Client: Which surface does this minibinder cover? The target is a fibronectin type-III domain of the human collagen alpha-1(VII) chain.

Target sequence: RVSRLQILNASSDVLRITWVGVTGATAYRLAWGRSEGGPMRHQILPGNTDSAEIRGLEGGVSYSVRVTALVGDREGTPVSIVVTTPPEA

Starting binder, 71 residues: SYSDLEFSDEDFEMIKGFFRERAKTSPHYREGLENFEKLEKISKAGLKSFILDYMASDPELKDFVLEYKAQ

Co-folded model of the target and the binder:
Amino acid sequence: RVSRLQILNASSDVLRITWVGVTGATAYRLAWGRSEGGPMRHQILPGNTDSAEIRGLEGGVSYSVRVTALVGDREGTPVSIVVTTPPEA
Amino acid sequence: SYSDLEFSDEDFEMIKGFFRERAKTSPHYREGLENFEKLEKISKAGLKSFILDYMASDPELKDFVLEYKAQ
């Protein structure tokens, strides 16, 4: 299971997130979308990853971000956070 | 919830076909197809969860999968 999923940095269009890496993870599935609903985007990250940068966001919007470790053919329990991007200038 | 759905290898191939067709005109589905193809090489559990998440946020895929499984 992923732990300590945290926002390192946020701007109106970019989020940087970090987590404590899972020993033996073959990959991570990163998913994000507006907290109120709508399309979700996904990114598959290498198993040695403990951070990611989410780009192309809208300012002043609440996003749900989820990270799930993939350990072999198994999927760990997902961990989520909610963050509101700063408003655009 | 869709979490009770089970997917056979044949189901995965049918869903992949849908992604391929939609990817011809949709950047969203092109990205989805790339992720689908990555996951199918890594983890069937991850692929199932990806499809369920995609269905929850995309009515087109949701309708396709539910209609297909109802047969």
């Amino acid at each position: 299971r992923v732990s300590r999923l945290q926002i390192l940095n946020a701007s109106s269009d970019v989020l940087r997130i970090t987590w404590v890496g899972v020993t033996g993870a073959t990959a991570y599935r990163l998913a994000w979308g507006r907290s109120e609903g709508g399309p979700m985007r996904h990114q598959i990250l290498p198993g040695n990853t403990d951070s990611a940068e989410i780009r192309g966001l809208e300012g002043g919007v609440s996003y749900s971000v989820r990270v799930t470790a993939l350990v072999g053919d198994r999927e760990g329990t997902p961990v989520s956070i909610v963050v509101t991007t700063p408003p655009e200038a | 919830s869709y979490s009770d759905l089970e997917f056979s290898d044949e189901d995965f191939e049918m869903i992949k076909g849908f992604f391929r067709e939609r990817a011809k005109t949709s950047p969203h589905y092109r990205e989805g197809l790339e992720n689908f193809e990555k996951l199918e090489k890594i983890s069937k559990a991850g692929l199932k969860s990806f499809i369920l998440d995609y269905m929850a946020s995309d009515p087109e895929l949701k309708d396709f999968v539910l209609e297909y499984k109802a047969q």

Consultant: The binder's second and third helices lie across a face of strands and adjoining loops. There the target offers H42, nonpolar A27, I44 and L70, and charged residues including R29, R41, R66 and E75. All structures and binding effects here are predictions from modelled interfaces, not measurements.

Client: Take the start as the template, meaning the best design so far. Binder I42, in the second helix, rests against target A27. Gain, loss or no change from I to N at position 42?

Consultant: A large predicted loss. The variant has no reliable placement on the target. A small polar amide is probably a poor substitute for isoleucine beside a nonpolar patch.

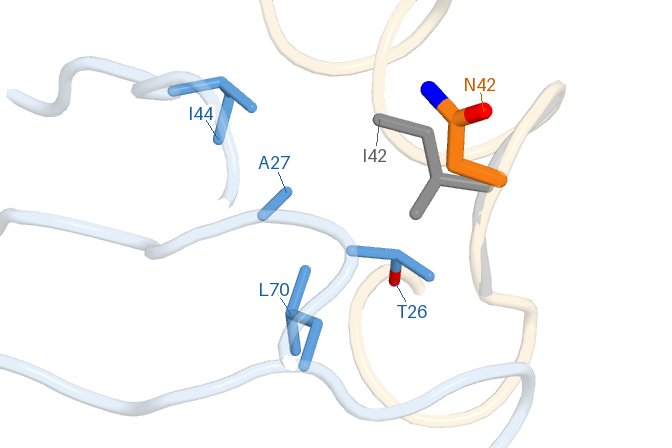
I to N at position 42, overlaid on the template's pose, with the old side chain gray, the new one orange and target T26, A27, I44 and L70 blue. In every panel, a dashed line is a polar contact in that particular model; the description keeps to bonds found in a majority of the models.

Client: Binder N35, on the same helix, hydrogen-bonds to the backbone of target H42 and touches H42 and I44. Tighter or looser binding after N to D at position 35?

Consultant: Looser, as modelled, and the docking is uncertain. Aspartate has a similar shape but cannot donate a hydrogen bond, which may be what that backbone needs.

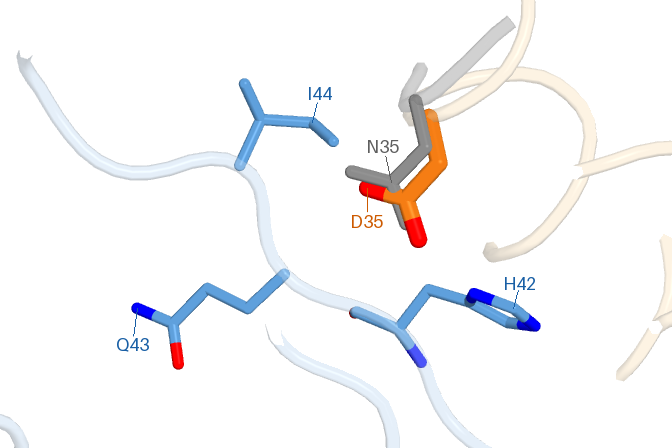
N to D at position 35, with target H42, Q43 and I44.

Client: Binder I42 meets target A27, while Y54 in the third helix grazes target H42. Does combining I to R at position 42 with Y to R at position 54 do anything to binding?

Consultant: Yes, it greatly weakens predicted binding, leaving no dependable pose. Extra positive charge may be unwelcome on this arginine-rich face, though neither edit can be blamed separately.

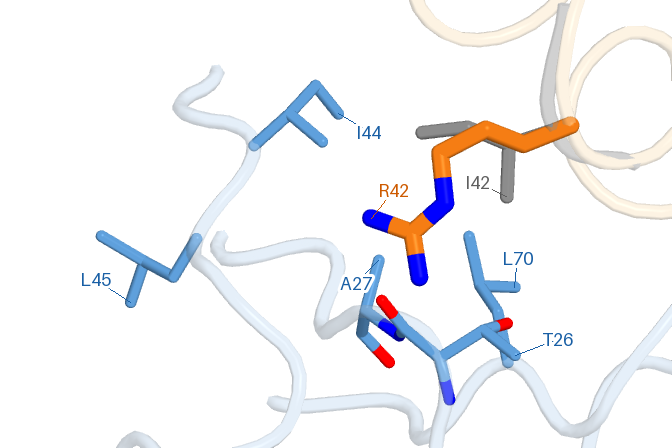
I to R at position 42, overlaid on the template's pose near target A27, I44 and L70.

Client: In the third helix, binder D53 forms salt bridges with target R29 and R66, and S57 touches target P39 and M40. Gain, loss or no change from D to W at position 53 plus S to Y at position 57?

Consultant: A computed loss. W53 lies against target M40, H42 and R66, and Y57 against G38 and P39, while binder E31 adds packing with target R41. That apparently fails to repay the missing salt bridges.

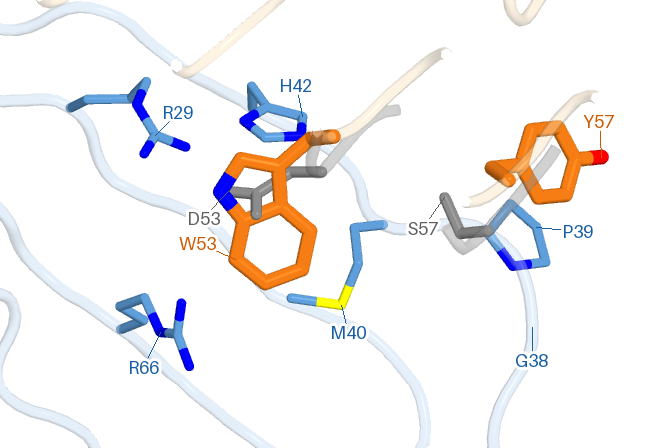
D to W at position 53 and S to Y at position 57, with target R29, P39, H42 and R66.

Client: Binder E31, in the second helix, makes a salt bridge with target R41. Tighter or looser after E to K at position 31?

Consultant: Looser, by prediction, with no clear binding position. Reversing the charge likely turns attraction to R41 into repulsion.

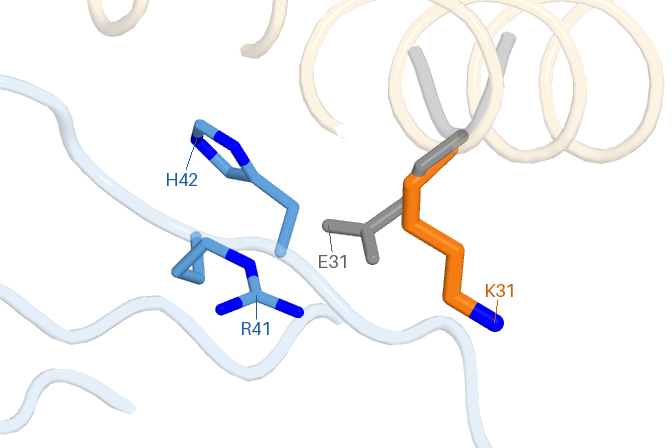
E to K at position 31, with target R41 and H42.

Client: Binder K38, also in the second helix, leans on target I44. Does K to M at position 38 affect binding at all?

Consultant: Yes, it is expected to weaken it. M38 still touches I44, so the contacts don't explain the drop.

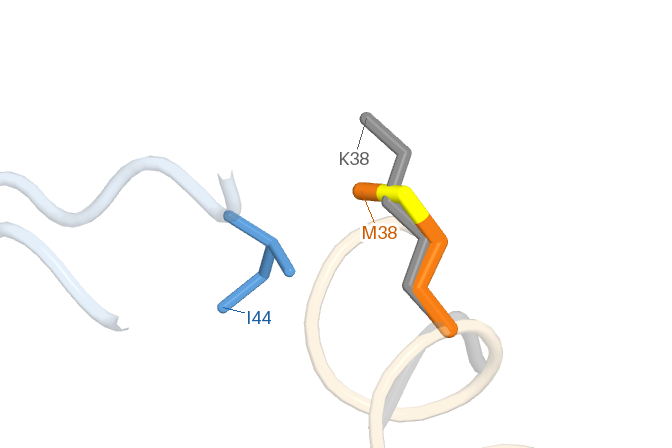
K to M at position 38, beside target I44.

Client: Back to binder I42, next to target A27. Gain, loss or no change from I to Q at position 42?

Consultant: A large loss in the prediction, without a trustworthy pose. Glutamine is longer than asparagine yet also fares badly, suggesting that polarity is more of a problem than reach.

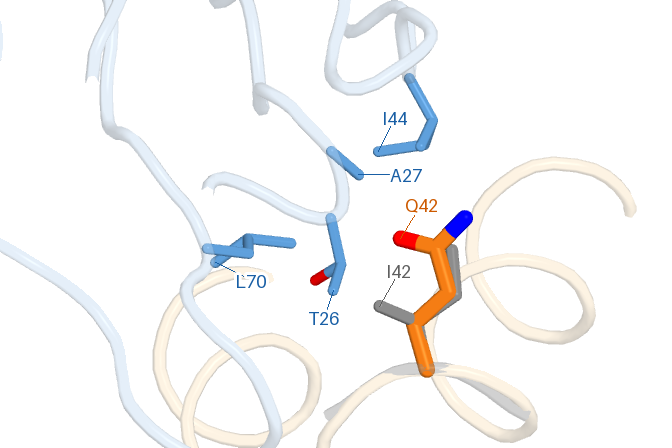
I to Q at position 42, overlaid on the template's pose near target A27, I44 and L70.

Client: Binder A45, early in the third helix, sits against target R74. Tighter or looser after A to Y at position 45?

Consultant: Predicted to be looser. Y45 contacts target E75 instead. Perhaps the ring cannot fit where alanine's methyl group does.

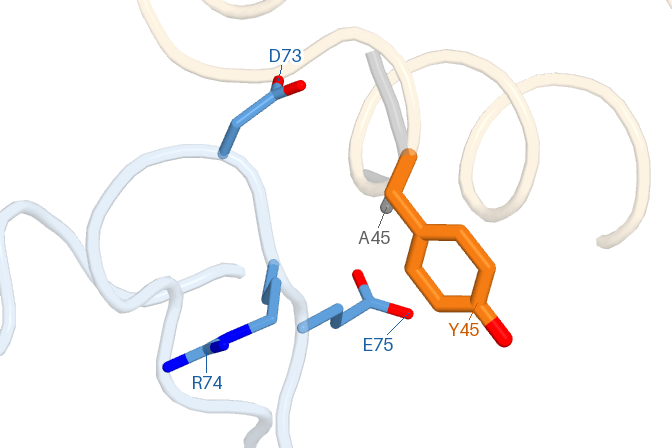
A to Y at position 45, with target D73, R74 and E75.

Client: Binder E31 pairs with target R41, and I42 touches target A27. Does E to I at position 31 with I to W at position 42 change binding?

Consultant: Yes, modelled binding weakens sharply, and no convincing complex emerges. Isoleucine cannot form the salt bridge and tryptophan may be too bulky, but their effects aren't separable.

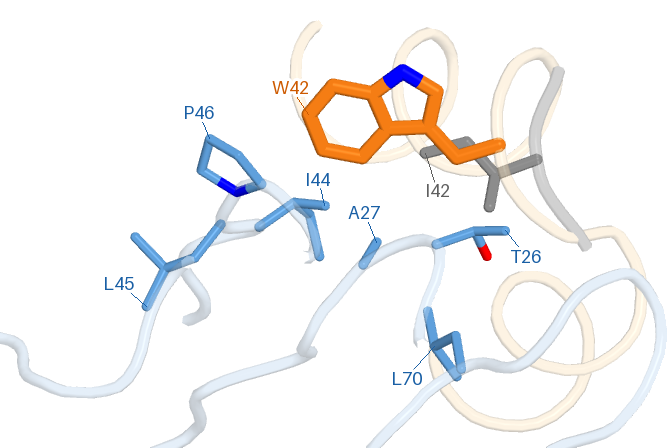
I to W at position 42, with target A27, I44, P46 and L70.

Client: Binder S43, in the loop between these helices, brushes target L70, G72, D73 and R74. Gain, loss or no change from S to L at position 43, together with E to P at position 31, which replaces the partner of target R41?

Consultant: A large computed loss, with the placement unresolved. Proline removes the charge and may distort the helix. The leucine's own effect is unknown.

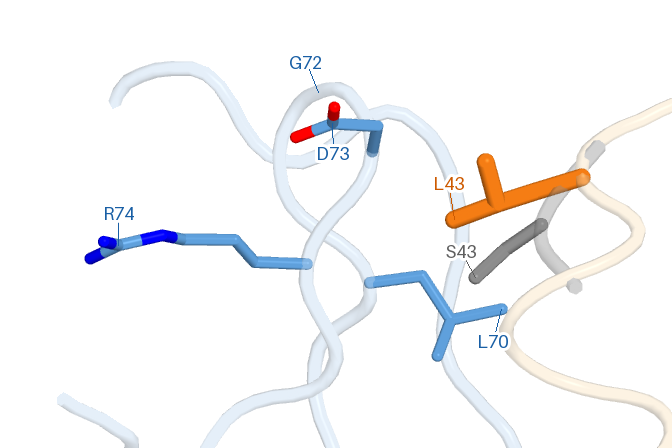
S to L at position 43, with target L70, G72, D73 and R74.

Client: Binder L39 in the second helix contacts target I44, and F50 in the third contacts target H42. Tighter or looser after L to V at position 39 and F to W at position 50?

Consultant: Much looser, as predicted, and the binder finds no well-defined seat. Valine may fall short of I44, tryptophan may crowd H42, or both.

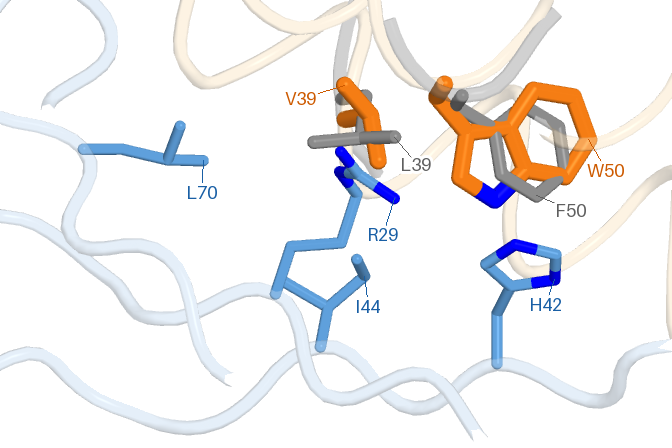
L to V at position 39 and F to W at position 50, overlaid on the template's pose near target H42 and I44.

Client: Binder E31 has that salt bridge to target R41. Does E to W at position 31 alone do anything?

Consultant: Yes, it greatly weakens expected binding, and the pose is unreliable. Every replacement so far removes the negative charge, which points to the salt bridge mattering. Bulk may add to the cost here.

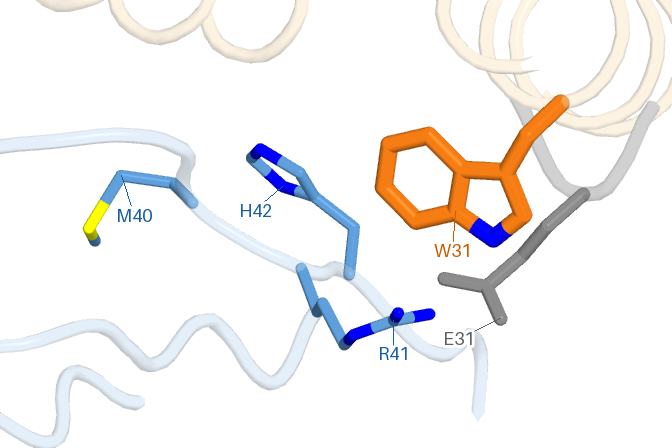
E to W at position 31, with target M40, R41 and H42.

Client: Binder K38 touches target I44, and the backbone of K44, in the binder's third helix, hydrogen-bonds to target D73. Gain, loss or no change from K to L at both positions 38 and 44?

Consultant: A predicted loss. Both contacts survive, so they offer no explanation. Removing lysines might disturb the charge balance, but that is a guess.

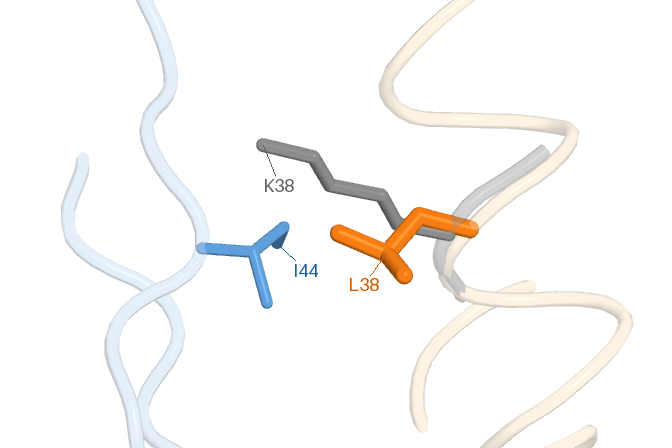
K to L at position 38, beside target I44.

Client: Binder F50 lies against target H42. Tighter or looser after F to L at position 50?

Consultant: Much tighter, by prediction, and this variant becomes the template. L50 still meets H42. Binder H28, S43 and K44 gain packing against target P39, L70 and D73 respectively, while S57 loses target M40. The smaller nonpolar side chain plausibly lets the helices settle better across the face.

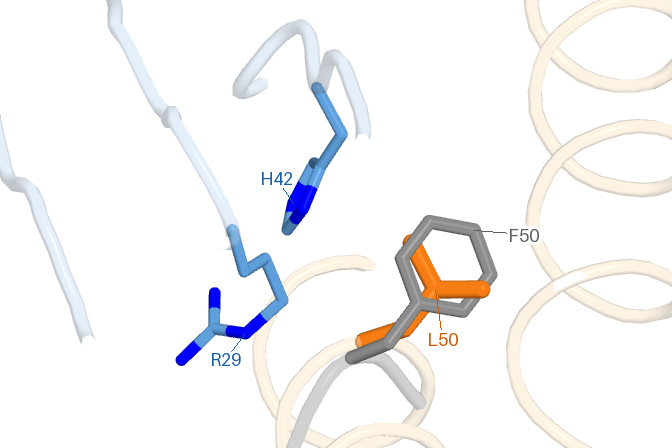
F to L at position 50, with target R29 and H42.

Client: Binder K38 contacts target I44, and S49 in the third helix hydrogen-bonds to target E75. Does K to I at position 38 plus S to G at position 49 do anything to the new template's binding?

Consultant: Yes, it strengthens predicted binding, and both edits join the template. I38 keeps the I44 contact, while G49 only skims target R29 and E75. Binder E31 gains packing with target R41, but I42 loses target A27, and S43 loses its packing and hydrogen bond with target D73. A small repositioning may be responsible, and neither edit earns the credit alone.

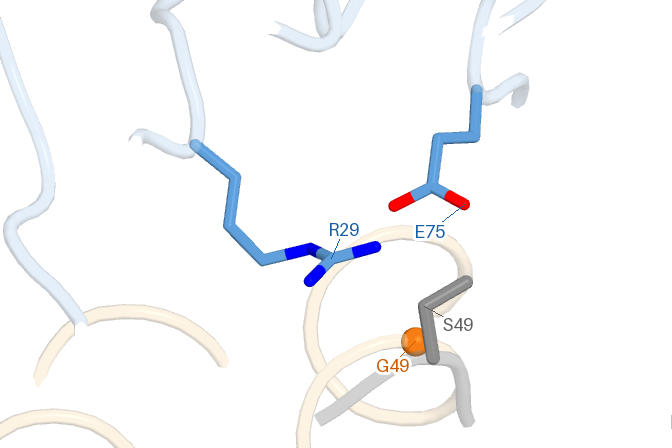
S to G at position 49, with target R29 and E75.

Client: Binder R22, in the first helix, has no lasting contact with the target. Gain, loss or no change from R to K at position 22?

Consultant: Essentially no computed change, so the template keeps R22. K22 doesn't engage the target either, and a swap that preserves charge away from the interface probably matters little.

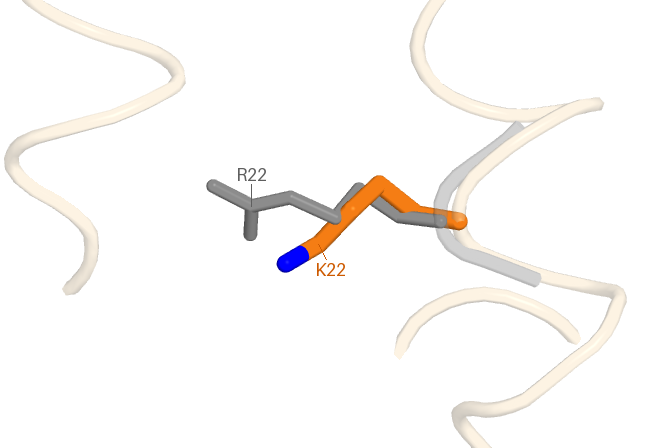
R to K at position 22, with no target residue near enough to draw.

Client: Binder H28, in the second helix, touches target P39. Binder D53 bridges to target R29 and R66, and also packs against and hydrogen-bonds to H42. Tighter or looser after H to F at position 28 and D to P at position 53?

Consultant: Far looser in the prediction, with no credible docking. Proline cannot make those salt bridges and may bend the third helix, although the phenylalanine could contribute too.

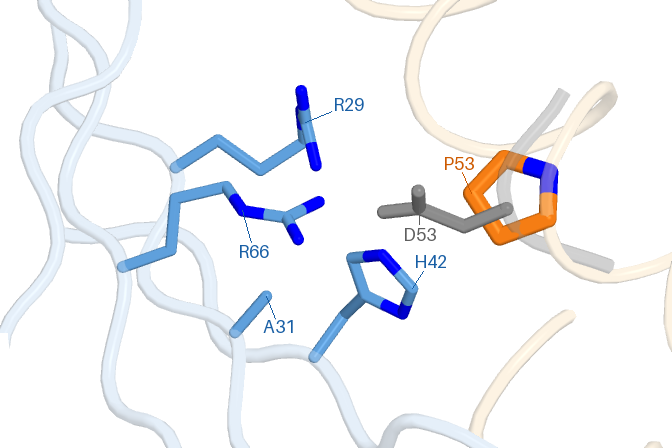
D to P at position 53, with target R29, A31, H42 and R66.

Client: Which design comes out best overall?

Consultant: The template carrying F to L at position 50, K to I at position 38 and S to G at position 49. It is predicted to bind far better than the start, with a confidently modelled interface.

Its sequence: SYSDLEFSDEDFEMIKGFFRERAKTSPHYREGLENFEILEKISKAGLKGLILDYMASDPELKDFVLEYKAQ

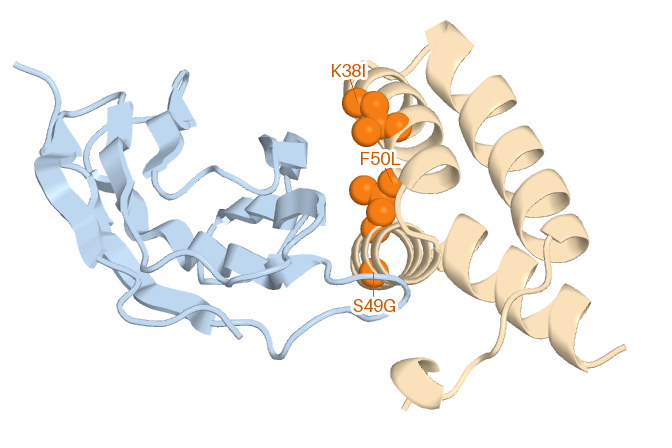
The final complex, with the target pale blue, the binder pale orange and side chains that differ from the start as orange spheres.

Client: So what does this target want from a binder?

Consultant: The predictions favor acidic side chains facing its arginines: binder E31 for target R41, and D53 for target R29 and R66. Around target H42, they favor the neutral amide of binder N35 bonding to the backbone, and leucine over phenylalanine at position 50, the only edit that helps when made alone.

Nonpolar binder I38 and L39 cover target I44, while small S43 and A45 fit against target L70 and R74. Nonpolar character alone seems insufficient at position 38: methionine fares worse than lysine, and isoleucine appears only alongside G49.

The predictions also favor keeping binder I42, since polar replacements cost heavily in the starting design, even though its contact with target A27 is absent from the final one. They argue against removing the interface acids or putting an acid at position 35. Large aromatic replacements and prolines in the contacting helices also look best avoided, though much of that evidence comes from paired edits.